Target, a KilA-N DNA-binding domain-containing protein from Rhodobacterales: MSAAKFGRSVGLRDHGGFIALIEAGHVSAIRQKNPKTGRQQYWLSEEEIASFHGRFVTLTTLSNETGHHRNTLKSLLEASRVARFSQDDRDFGANFLREEAIAALQ

Starting binder, a 122-residue nanobody (VHH): QVQLVESGGGSVQPGGSLRLSCVVSGYTLNPIGAGWFRQVPGKGLEWVSGILRRVRQTYYADSVKGRFTISQDNAKNTVYLQMNSLKPEDTAMYYCAALVAESETNTLRRYWGKGTQVTVSS

The two are predicted to dock like this:
């Protein structure tokens, strides 16, 4: 699956979001040059997708997992002081460490 | 209205096993998640393990992975924590918690048990 398609499916924007996680080394992916367009593309295997879900959760995936509205979950995470995953004062959208988010849901 | 009652704590030697139980009672409530926290005196609460009800997925803190198993019995409204290969550092008060959606206010409320003591000593 392309990284752009996967990132959108979990509610993260391409640039400054999911692609930035890959480029910062937080998500493993295969980098390939598209022979038709010449553009660099990131590709995710089933194992790399599972690894992302094992480490991270987004408001989109958490909403699907709980059946609750993303705004309710956002308020819970804020009240529990669970911050967006960030590096060097940059976050990657509504993306969280899974253990921290799950603990807030217990 | 919602009550959580833990049981199964006690004293055990290192390498031993204990099974904690948490009975959840209350009027027509369906928890979003339920799980276990622990606290050593003078330290903060540490999350140990949990279940998300909708997806029936189990989660563990790194410190207990491979040694502890969380499960549930929906017919008995009970959440279990099977603790194997216990270590002295597992000594703590263990608390059951459940997160419940309050449908009338569209808010989430966490309920806690009173705790059960686990002591692992040689």
């Amino acid at each position: 699956m392309s990284a752009a398609k996967f990132g959108r499916s979990v509610g993260l924007r391409d640039h400054g979001g999911f692609i930035a996680l890959i480029e910062a080394g937080h998500v493993s992916a295969i980098r390939q040059k598209n022979p038709k367009t010449g553009r660099q593309q990131y590709w995710l295997s089933e194992e790399e997708i599972a690894s992302f879900h094992g480490r991270f959760v987004t408001l989109t995936t958490l909403s699907n997992e709980t059946g609750h509205h993303r705004n309710t979950l956002k308020s819970l995470l804020e009240a529990s002081r669970v911050a967006r995953f960030s590096q060097d004062d940059r976050d990657f959208g509504a993306n969280f460490l899974r253990e921290e988010a799950i603990a807030a849901l217990q | 209205q919602v009550q959580l009652v833990e049981s199964g704590g006690g004293s055990v030697q290192p390498g031993g096993s204990l099974r904690l139980s948490c009975v959840v009672s209350g009027y027509t409530l369906n928890p979003i998640g339920a799980g276990w926290f622990r606290q050593v005196p003078g330290k903060g609460l540490e999350w140990v393990s949990g279940i998300l009800r909708r997806v029936r997925q189990t989660y563990y803190a790194d410190s207990v992975k491979g040694r502890f198993t969380i499960s549930q019995d929906n017919a008995k409204n009970t959440v279990y924590l099977q603790m194997n290969s216990l270590k002295p550092e597992d000594t703590a008060m263990y608390y059951c918690a459940a997160l419940v959606a309050e449908s009338e206010t569209n808010t989430l409320r966490r309920y806690w048990g009173k705790g059960t003591q686990v002591t692992v000593s040689s």

The site combines a helix and loop of the target, from Leu62 to Leu76, with the helical stretch running from Arg98 toward Gln106, the last residue shown. The nanobody meets it with all three CDR loops and part of its framework. Numbering is sequential along each chain, not by an antibody scheme, and replaced residues always belong to the binder. Every structure and binding effect described here is a computational prediction, not a measurement.

## Design 1

The replacements are proline in place of Ile32, tryptophan in place of Tyr59 and glycine in place of Ala97. Binding-wise, the variant is predicted to be impaired. In the starting design, Ile32 lies against target Thr66 and His68, Tyr59 hydrogen-bonds to target Arg98, and Ala97 grazes target Gln106. The variant has no reliable placement, so its contacts are unknown. Losing the tyrosine hydroxyl or constraining CDR1 with proline could contribute. The starting design is kept.

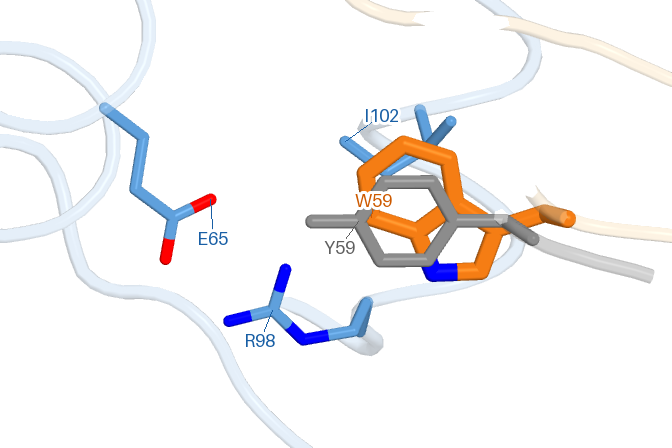
Tryptophan in place of Tyr59 near target Glu65, Arg98 and Ile102, with old side chains gray, new ones orange and target residues blue. Here and below, any dashes link polar atoms that lie close in one sampled model; the discussion ignores those that don't recur across predictions.

## Design 2

With valine in place of Ile32 and serine in place of Ala101, we'd expect stronger binding than the starting design's. Valine, branched like isoleucine but one carbon smaller, still rests against target Thr66 and His68. Serine, like the alanine before it, only brushes target His68. These unchanged contacts do not explain the gain. Both replacements are carried forward in the best design so far.

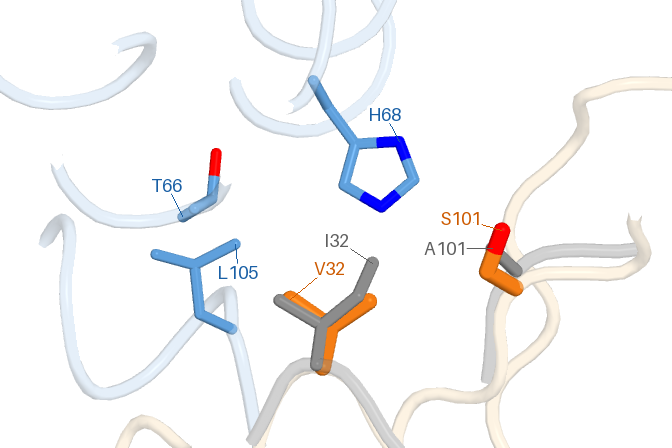
Valine in place of Ile32 and serine in place of Ala101, with target Thr66, His68 and Leu105.

## Design 3

Given serine in place of Gly35 and glutamine in place of Arg54, modelled binding underperforms the best design so far. The Gly35 backbone had hydrogen-bonded to target Gln106, while Arg54 bonded to the backbone of target Asn64 and lay along Glu65, Thr66 and Gly67. The binder now sits differently: Ser35 bonds to target Glu47, outside the original site, and the shorter, uncharged Gln54 finds no lasting partner. The old contacts may have helped set the orientation. Neither replacement is kept.

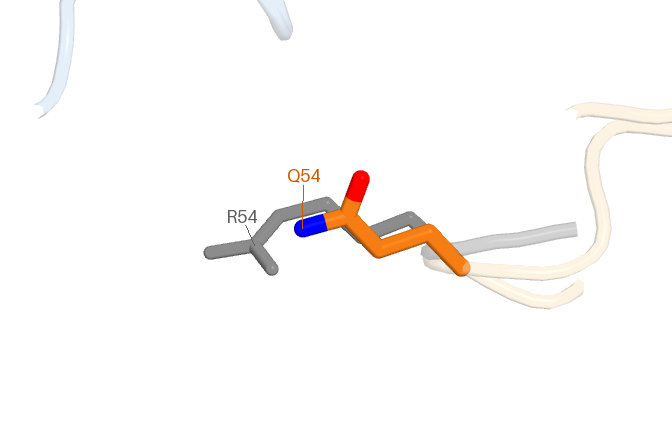
Glutamine in place of Arg54, with the old binder laid onto the new pose and no target residue close enough to draw.

## Design 4

Once the sequence has leucine in place of Gly33, glycine in place of Ala34 and glutamate in place of Arg109, predicted affinity is far lower. Gly33 and Ala34 had only skimmed target Leu105 and Gln106, and Arg109 had no persistent contact. The variant cannot be placed with confidence, and such sparse contacts neither explain the loss nor single out a replacement. The set is dropped.

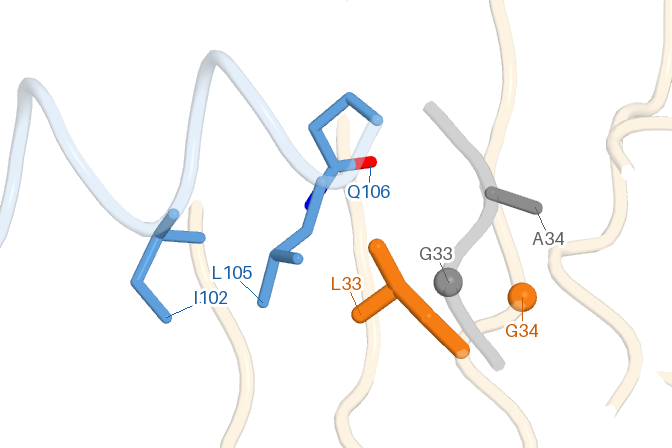
Leucine in place of Gly33 and glycine in place of Ala34, with target Ile102, Leu105 and Gln106.

## Design 5

Provided tyrosine is present in place of both Val55 and Leu99, the binder's hold is predicted to loosen greatly. Val55 had rested against target Glu65, and Leu99 against target Leu76 and Leu105, a natural match of aliphatic side chains. No dependable complex emerges, perhaps because a rigid aromatic ring fits poorly at one or both positions. Valine and leucine stay.

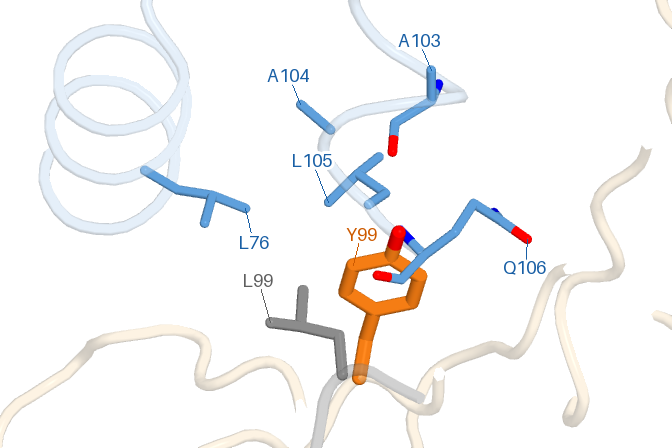
Tyrosine in place of Leu99, laid onto the earlier pose beside target Leu76, Leu105 and Gln106.

## Design 6

This design has asparagine in place of Gly35, leucine in place of Gly50 and methionine in place of Leu108. Its computed binding is severely impaired. Both glycines had been next to target Gln106, and Leu108 against target His68 and Thr72. Adding side chains where there were none may crowd the space around that glutamine, though the variant's position is too uncertain to tell. None is retained.

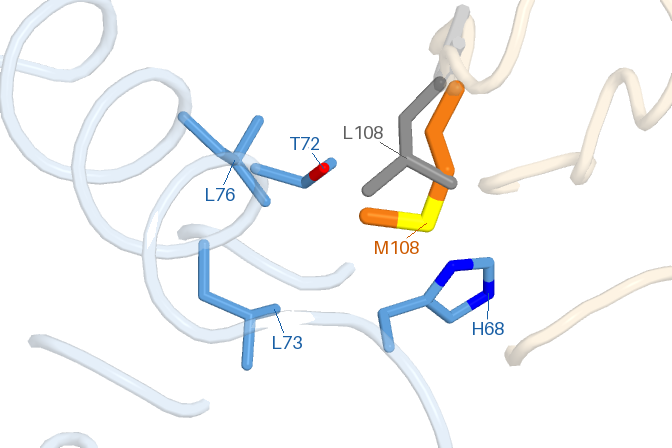
Methionine in place of Leu108, laid onto the earlier pose beside target His68, Thr72 and Leu76.

## Design 7

For serine in place of Asn30, leucine in place of Gly33 and phenylalanine in place of Leu52, we'd expect binding far stronger than that of the best design so far. Position 30 makes no stable contact before or after. Where Gly33 only skimmed the surface, leucine settles against target Ile102, Leu105 and Gln106. Leu52 had met target Ile102 and Leu105; phenylalanine keeps Ile102 and reaches across to Leu62, Glu65 and Thr66. Together, the larger side chains plausibly bury more nonpolar surface between the target's helices, although neither is tested alone. Leu33 also appeared in Design 4, so its effect seems to depend on the accompanying replacements.

Nearby contacts rearrange. Target Gln106 trades hydrogen bonds with the backbones of binder Gly35 and Ile51 for bonds with binder Trp47 and the Ser49 backbone. Binder Phe37 gains contact with target Ala103, and binder Arg54 leaves target Thr66. All three replacements are carried forward in the new best design so far.

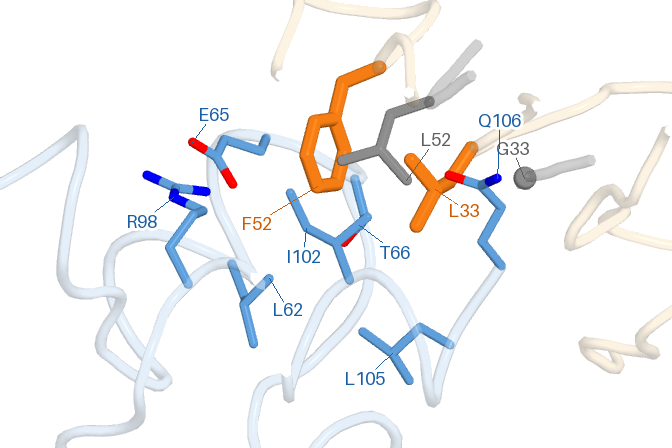
Phenylalanine in place of Leu52 and leucine in place of Gly33, with target Leu62, Glu65, Thr66, Ile102, Leu105 and Gln106.

## Design 8

With arginine in place of Phe52 and histidine in place of Arg54, predicted binding falls far short of the best design so far. The complex is unresolved. Arginine would bring charge to the ring's position between target Leu62 and Ile102, and histidine may be too short to reproduce Arg54's bond to the target Asn64 backbone. Both are discarded.

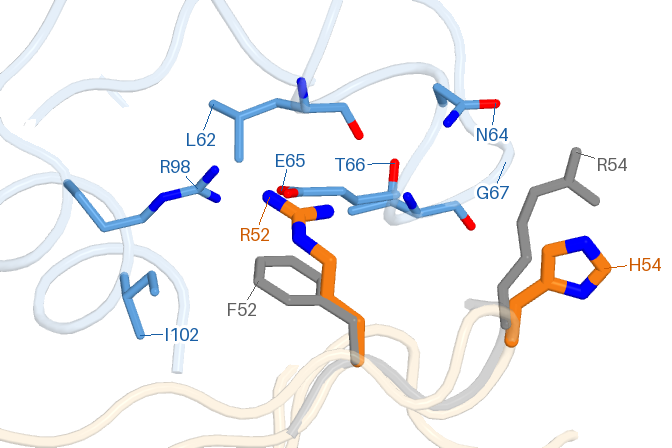
Arginine in place of Phe52 and histidine in place of Arg54, laid onto the earlier pose beside target Leu62, Asn64 and Ile102.

## Design 9

Once leucine stands in place of Phe52, lysine in place of Arg54 and alanine in place of Val55, computed affinity is much lower. No trustworthy arrangement is found. Although conservative, each replacement removes something: the ring reaching target Leu62, the guanidinium group beside target Asn64, or bulk against target Glu65. Keeping the general character of CDR2 apparently is not enough, and the loop stays as it was.

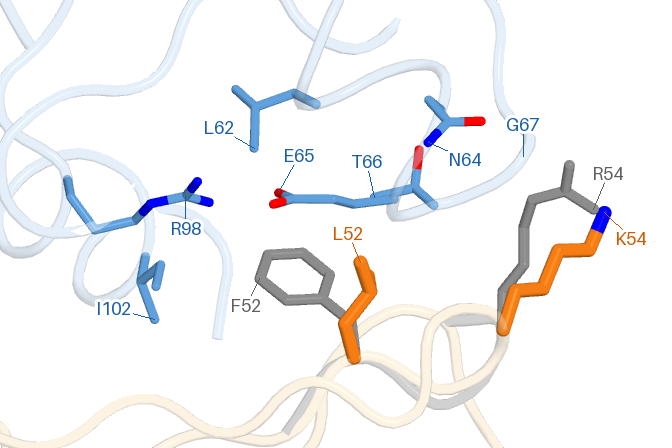
Leucine in place of Phe52 and lysine in place of Arg54, laid onto the earlier pose beside target Leu62, Asn64 and Glu65.

## Design 10

With isoleucine in place of Val32, asparagine in place of Leu33 and isoleucine in place of Leu108, the modelled hold loosens sharply. The variant's placement is uncertain. Ile32 restores the starting residue beside target Thr66 and His68, while Ile108 alters the branching against target His68 and Leu76. Asparagine would put a polar amide against target Ile102 and Leu105, a plausible but unisolated cost. All are set aside.

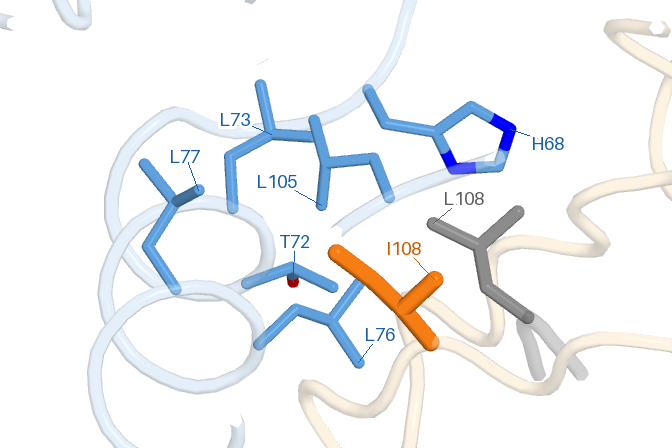
Isoleucine in place of Leu108, laid onto the earlier pose beside target His68, Leu76 and Leu105.

## Design 11

The replacements are alanine in place of Gly50 and threonine in place of Arg110. Predicted binding is heavily impaired. Arg110 had hydrogen-bonded to the backbone of target Ala103 and Gln106, where the end of a helix typically leaves carbonyls free. Threonine probably lacks the reach, and alanine adds bulk near Gln106, but no reliable complex confirms either idea. Neither is kept.

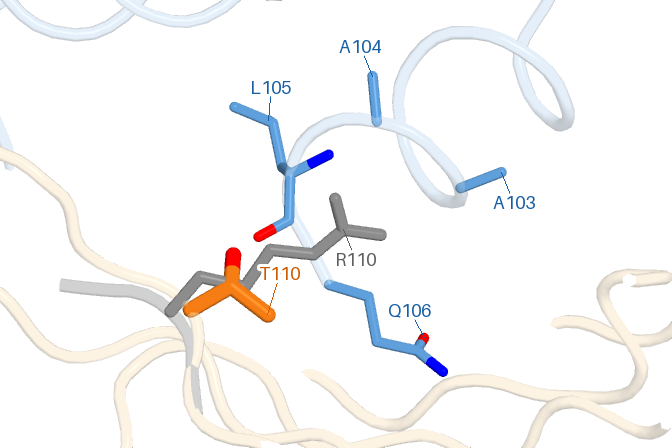
Threonine in place of Arg110, laid onto the earlier pose beside target Ala103 and Gln106.

## Design 12

For isoleucine in place of Val32, aspartate in place of Ala98 and phenylalanine in place of Leu108, we'd expect much weaker binding than that of the best design so far. The pose is doubtful. Ala98 had lightly touched target Gln106, so aspartate could introduce a poorly solvated charge there. Phenylalanine may also fit less well than leucine against target His68 and Leu76. The variant is dropped.

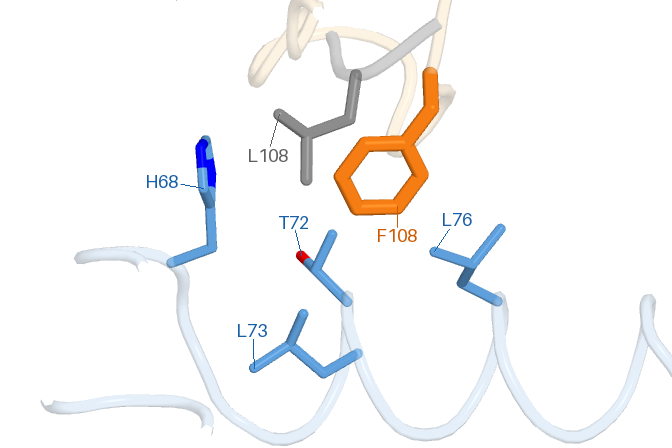
Phenylalanine in place of Leu108, with target His68, Thr72 and Leu76.

## Design 13

Given glutamate in place of Phe52 and aspartate in place of Tyr59, computed binding greatly underperforms the best design so far. Both rings had covered target Ile102, with Tyr59 also hydrogen-bonding to target Glu65 and Arg98. The variant finds no convincing position. Two acids would remove that nonpolar cover and could repel Glu65, outweighing any attraction to Arg98. The aromatic residues stay.

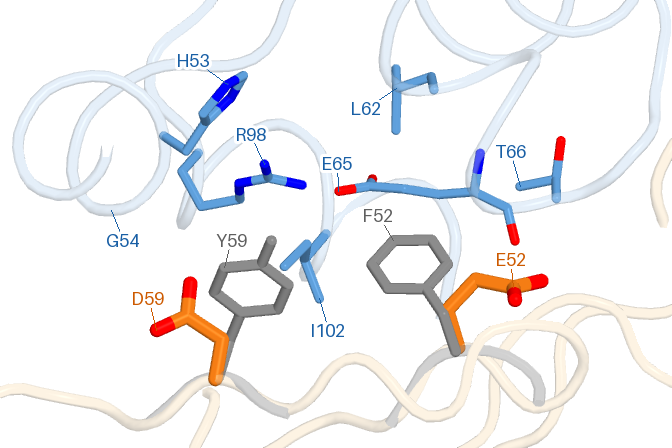
Aspartate in place of Tyr59 and glutamate in place of Phe52, laid onto the earlier pose beside target Glu65, Arg98 and Ile102.

## Design 14

Once valine is in place of Leu33, threonine in place of Ala34 and glutamate in place of Arg54, predicted affinity is far lower. The new contacts cannot be determined. Valine may fall short of target Ile102 and Leu105, and threonine enlarges a residue next to target Gln106. Glutamate cannot donate Arg54's hydrogen bond to the target Asn64 backbone. None is carried forward.

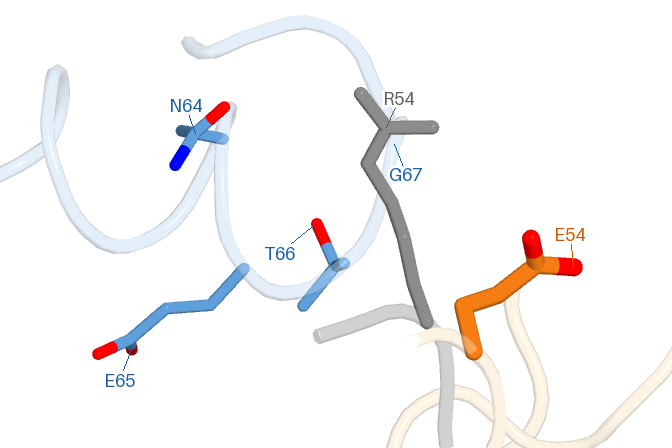
Glutamate in place of Arg54, laid onto the earlier pose beside target Asn64 and Glu65.

## Design 15

Provided the binder has phenylalanine in place of Leu33 and aspartate in place of both Ala98 and Arg110, its hold is expected to loosen greatly. No credible complex results. All three positions had bordered target Gln106, which would now face a bulkier ring and two acids, without arginine's hydrogen bonds. Crowding and charge could both contribute. The set is discarded.

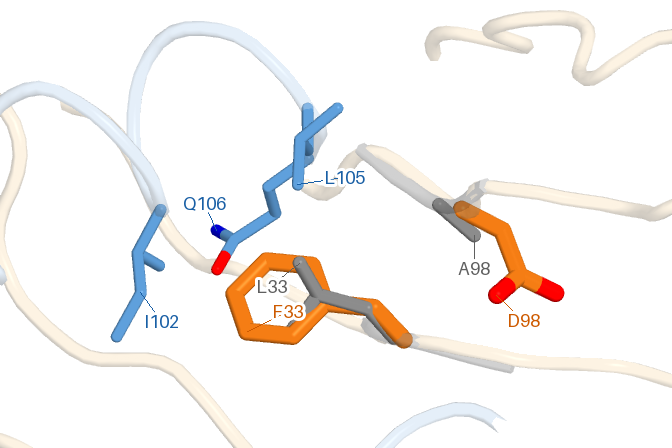
Phenylalanine in place of Leu33 and aspartate in place of Ala98, laid onto the earlier pose beside target Ile102, Leu105 and Gln106.

## Design 16

This design carries isoleucine in place of Leu33 and tyrosine in place of both Arg54 and Arg110. Binding-wise, it is predicted to be badly impaired. Its orientation is unsettled. Both arginines had bonded to the target backbone, which a rigid, uncharged tyrosine may do less readily. Isoleucine also changes the shape presented to target Ile102 and Leu105. None is retained.

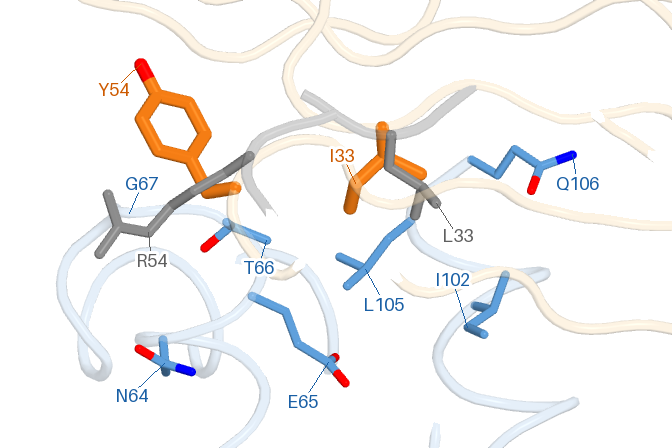
Tyrosine in place of Arg54 and isoleucine in place of Leu33, laid onto the earlier pose beside target Asn64, Ile102 and Leu105.

## Design 17

With glycine in place of Ala97 and glutamine in place of Leu108, we'd expect binding far below that of the best design so far. The variant cannot be docked dependably. Glycine removes the methyl group resting against target Gln106, and glutamine makes the contact with target His68 and Leu76 more polar. Either might weaken the fit, and both are dropped.

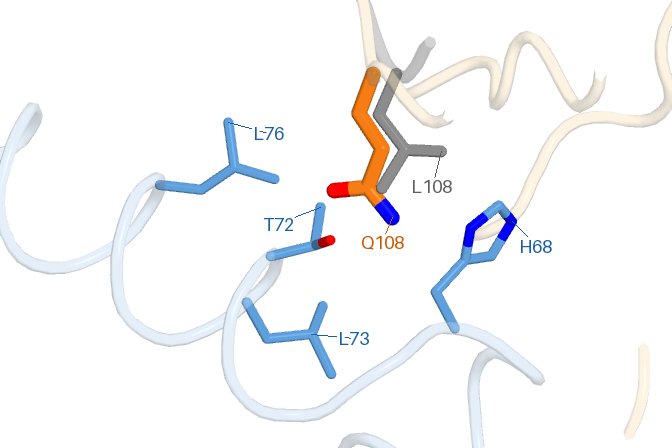
Glutamine in place of Leu108, laid onto the earlier pose beside target His68 and Leu76.

## Design 18

Given threonine in place of Val32, arginine in place of Val55 and asparagine in place of Ala97, modelled binding trails the best design so far by a wide margin. Small nonpolar contacts with target Thr66 and His68, Glu65, and Gln106, respectively, all give way to polar side chains. Arginine could in principle pair with Glu65, but no well-defined complex supports this. The variant is set aside.

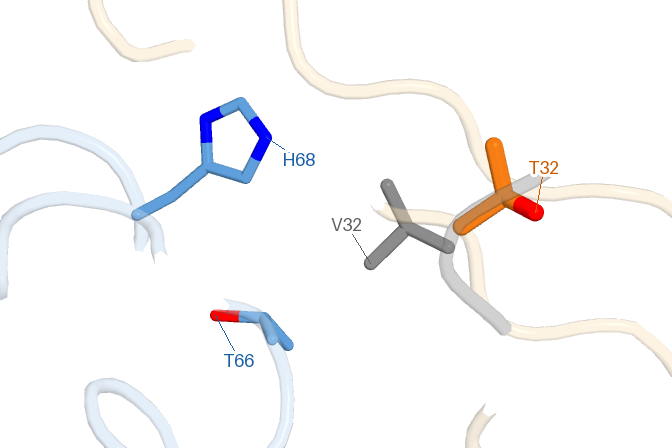
Threonine in place of Val32, laid onto the earlier pose beside target Thr66 and His68.

## Design 19

Once alanine is in place of Gly35 and serine in place of Ala97, computed affinity is much lower. Each adds just one heavy atom beside target Gln106, which Gly35 had grazed and Ala97 had pressed against. That even this leaves the pose uncertain suggests little spare room there, although the two effects are not separated. Neither is kept.

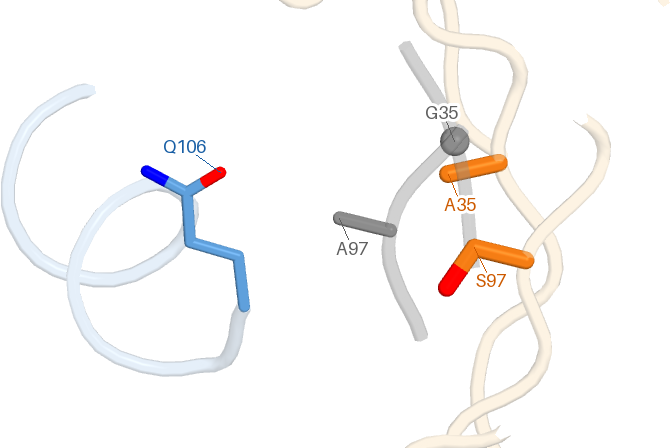
Alanine in place of Gly35 and serine in place of Ala97, with target Gln106.

## The resulting binder

The overall best is Design 7, with a confidently modelled interface and predicted binding far stronger than the start's. It carries Val32 and Ser101 from Design 2, together with Ser30, Leu33 and Phe52.

Final sequence: QVQLVESGGGSVQPGGSLRLSCVVSGYTLSPVLAGWFRQVPGKGLEWVSGIFRRVRQTYYADSVKGRFTISQDNAKNTVYLQMNSLKPEDTAMYYCAALVSESETNTLRRYWGKGTQVTVSS

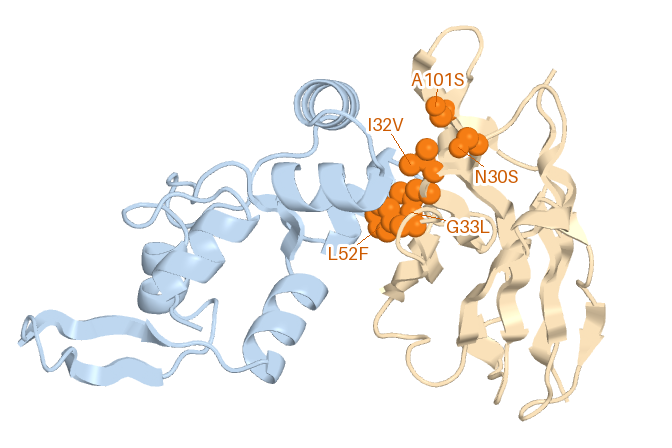
The whole final complex, with the target pale blue, the binder pale orange and side chains that differ from the start as orange spheres.

## What the target favors

The predictions favor nonpolar cover over target Leu62, Ile102 and Leu105, supplied by leucine at binder positions 33 and 99 and aromatic rings at 47, 52 and 59. The hydroxyl of binder Tyr59 also suits target Glu65 and Arg98. Aliphatic residues complete the edges: binder Val32 against target Thr66 and His68, Val55 against target Glu65, and Leu108 against target His68 and Leu76.

They also favor arginine at binder positions 54 and 110, long enough to hydrogen-bond to the target backbone at Asn64 and at Ala103 and Gln106. Target Gln106 is held by binder Phe37, Trp47 and the Ser49 backbone, and appears to need small neighbors: glycine at 35 and 50, alanine at 97 and 98.

Because replacements were always tested in groups, these preferences remain inferences. The predictions argue against enlarging those small residues, putting charged or polar groups at the nonpolar contacts, or giving up either arginine.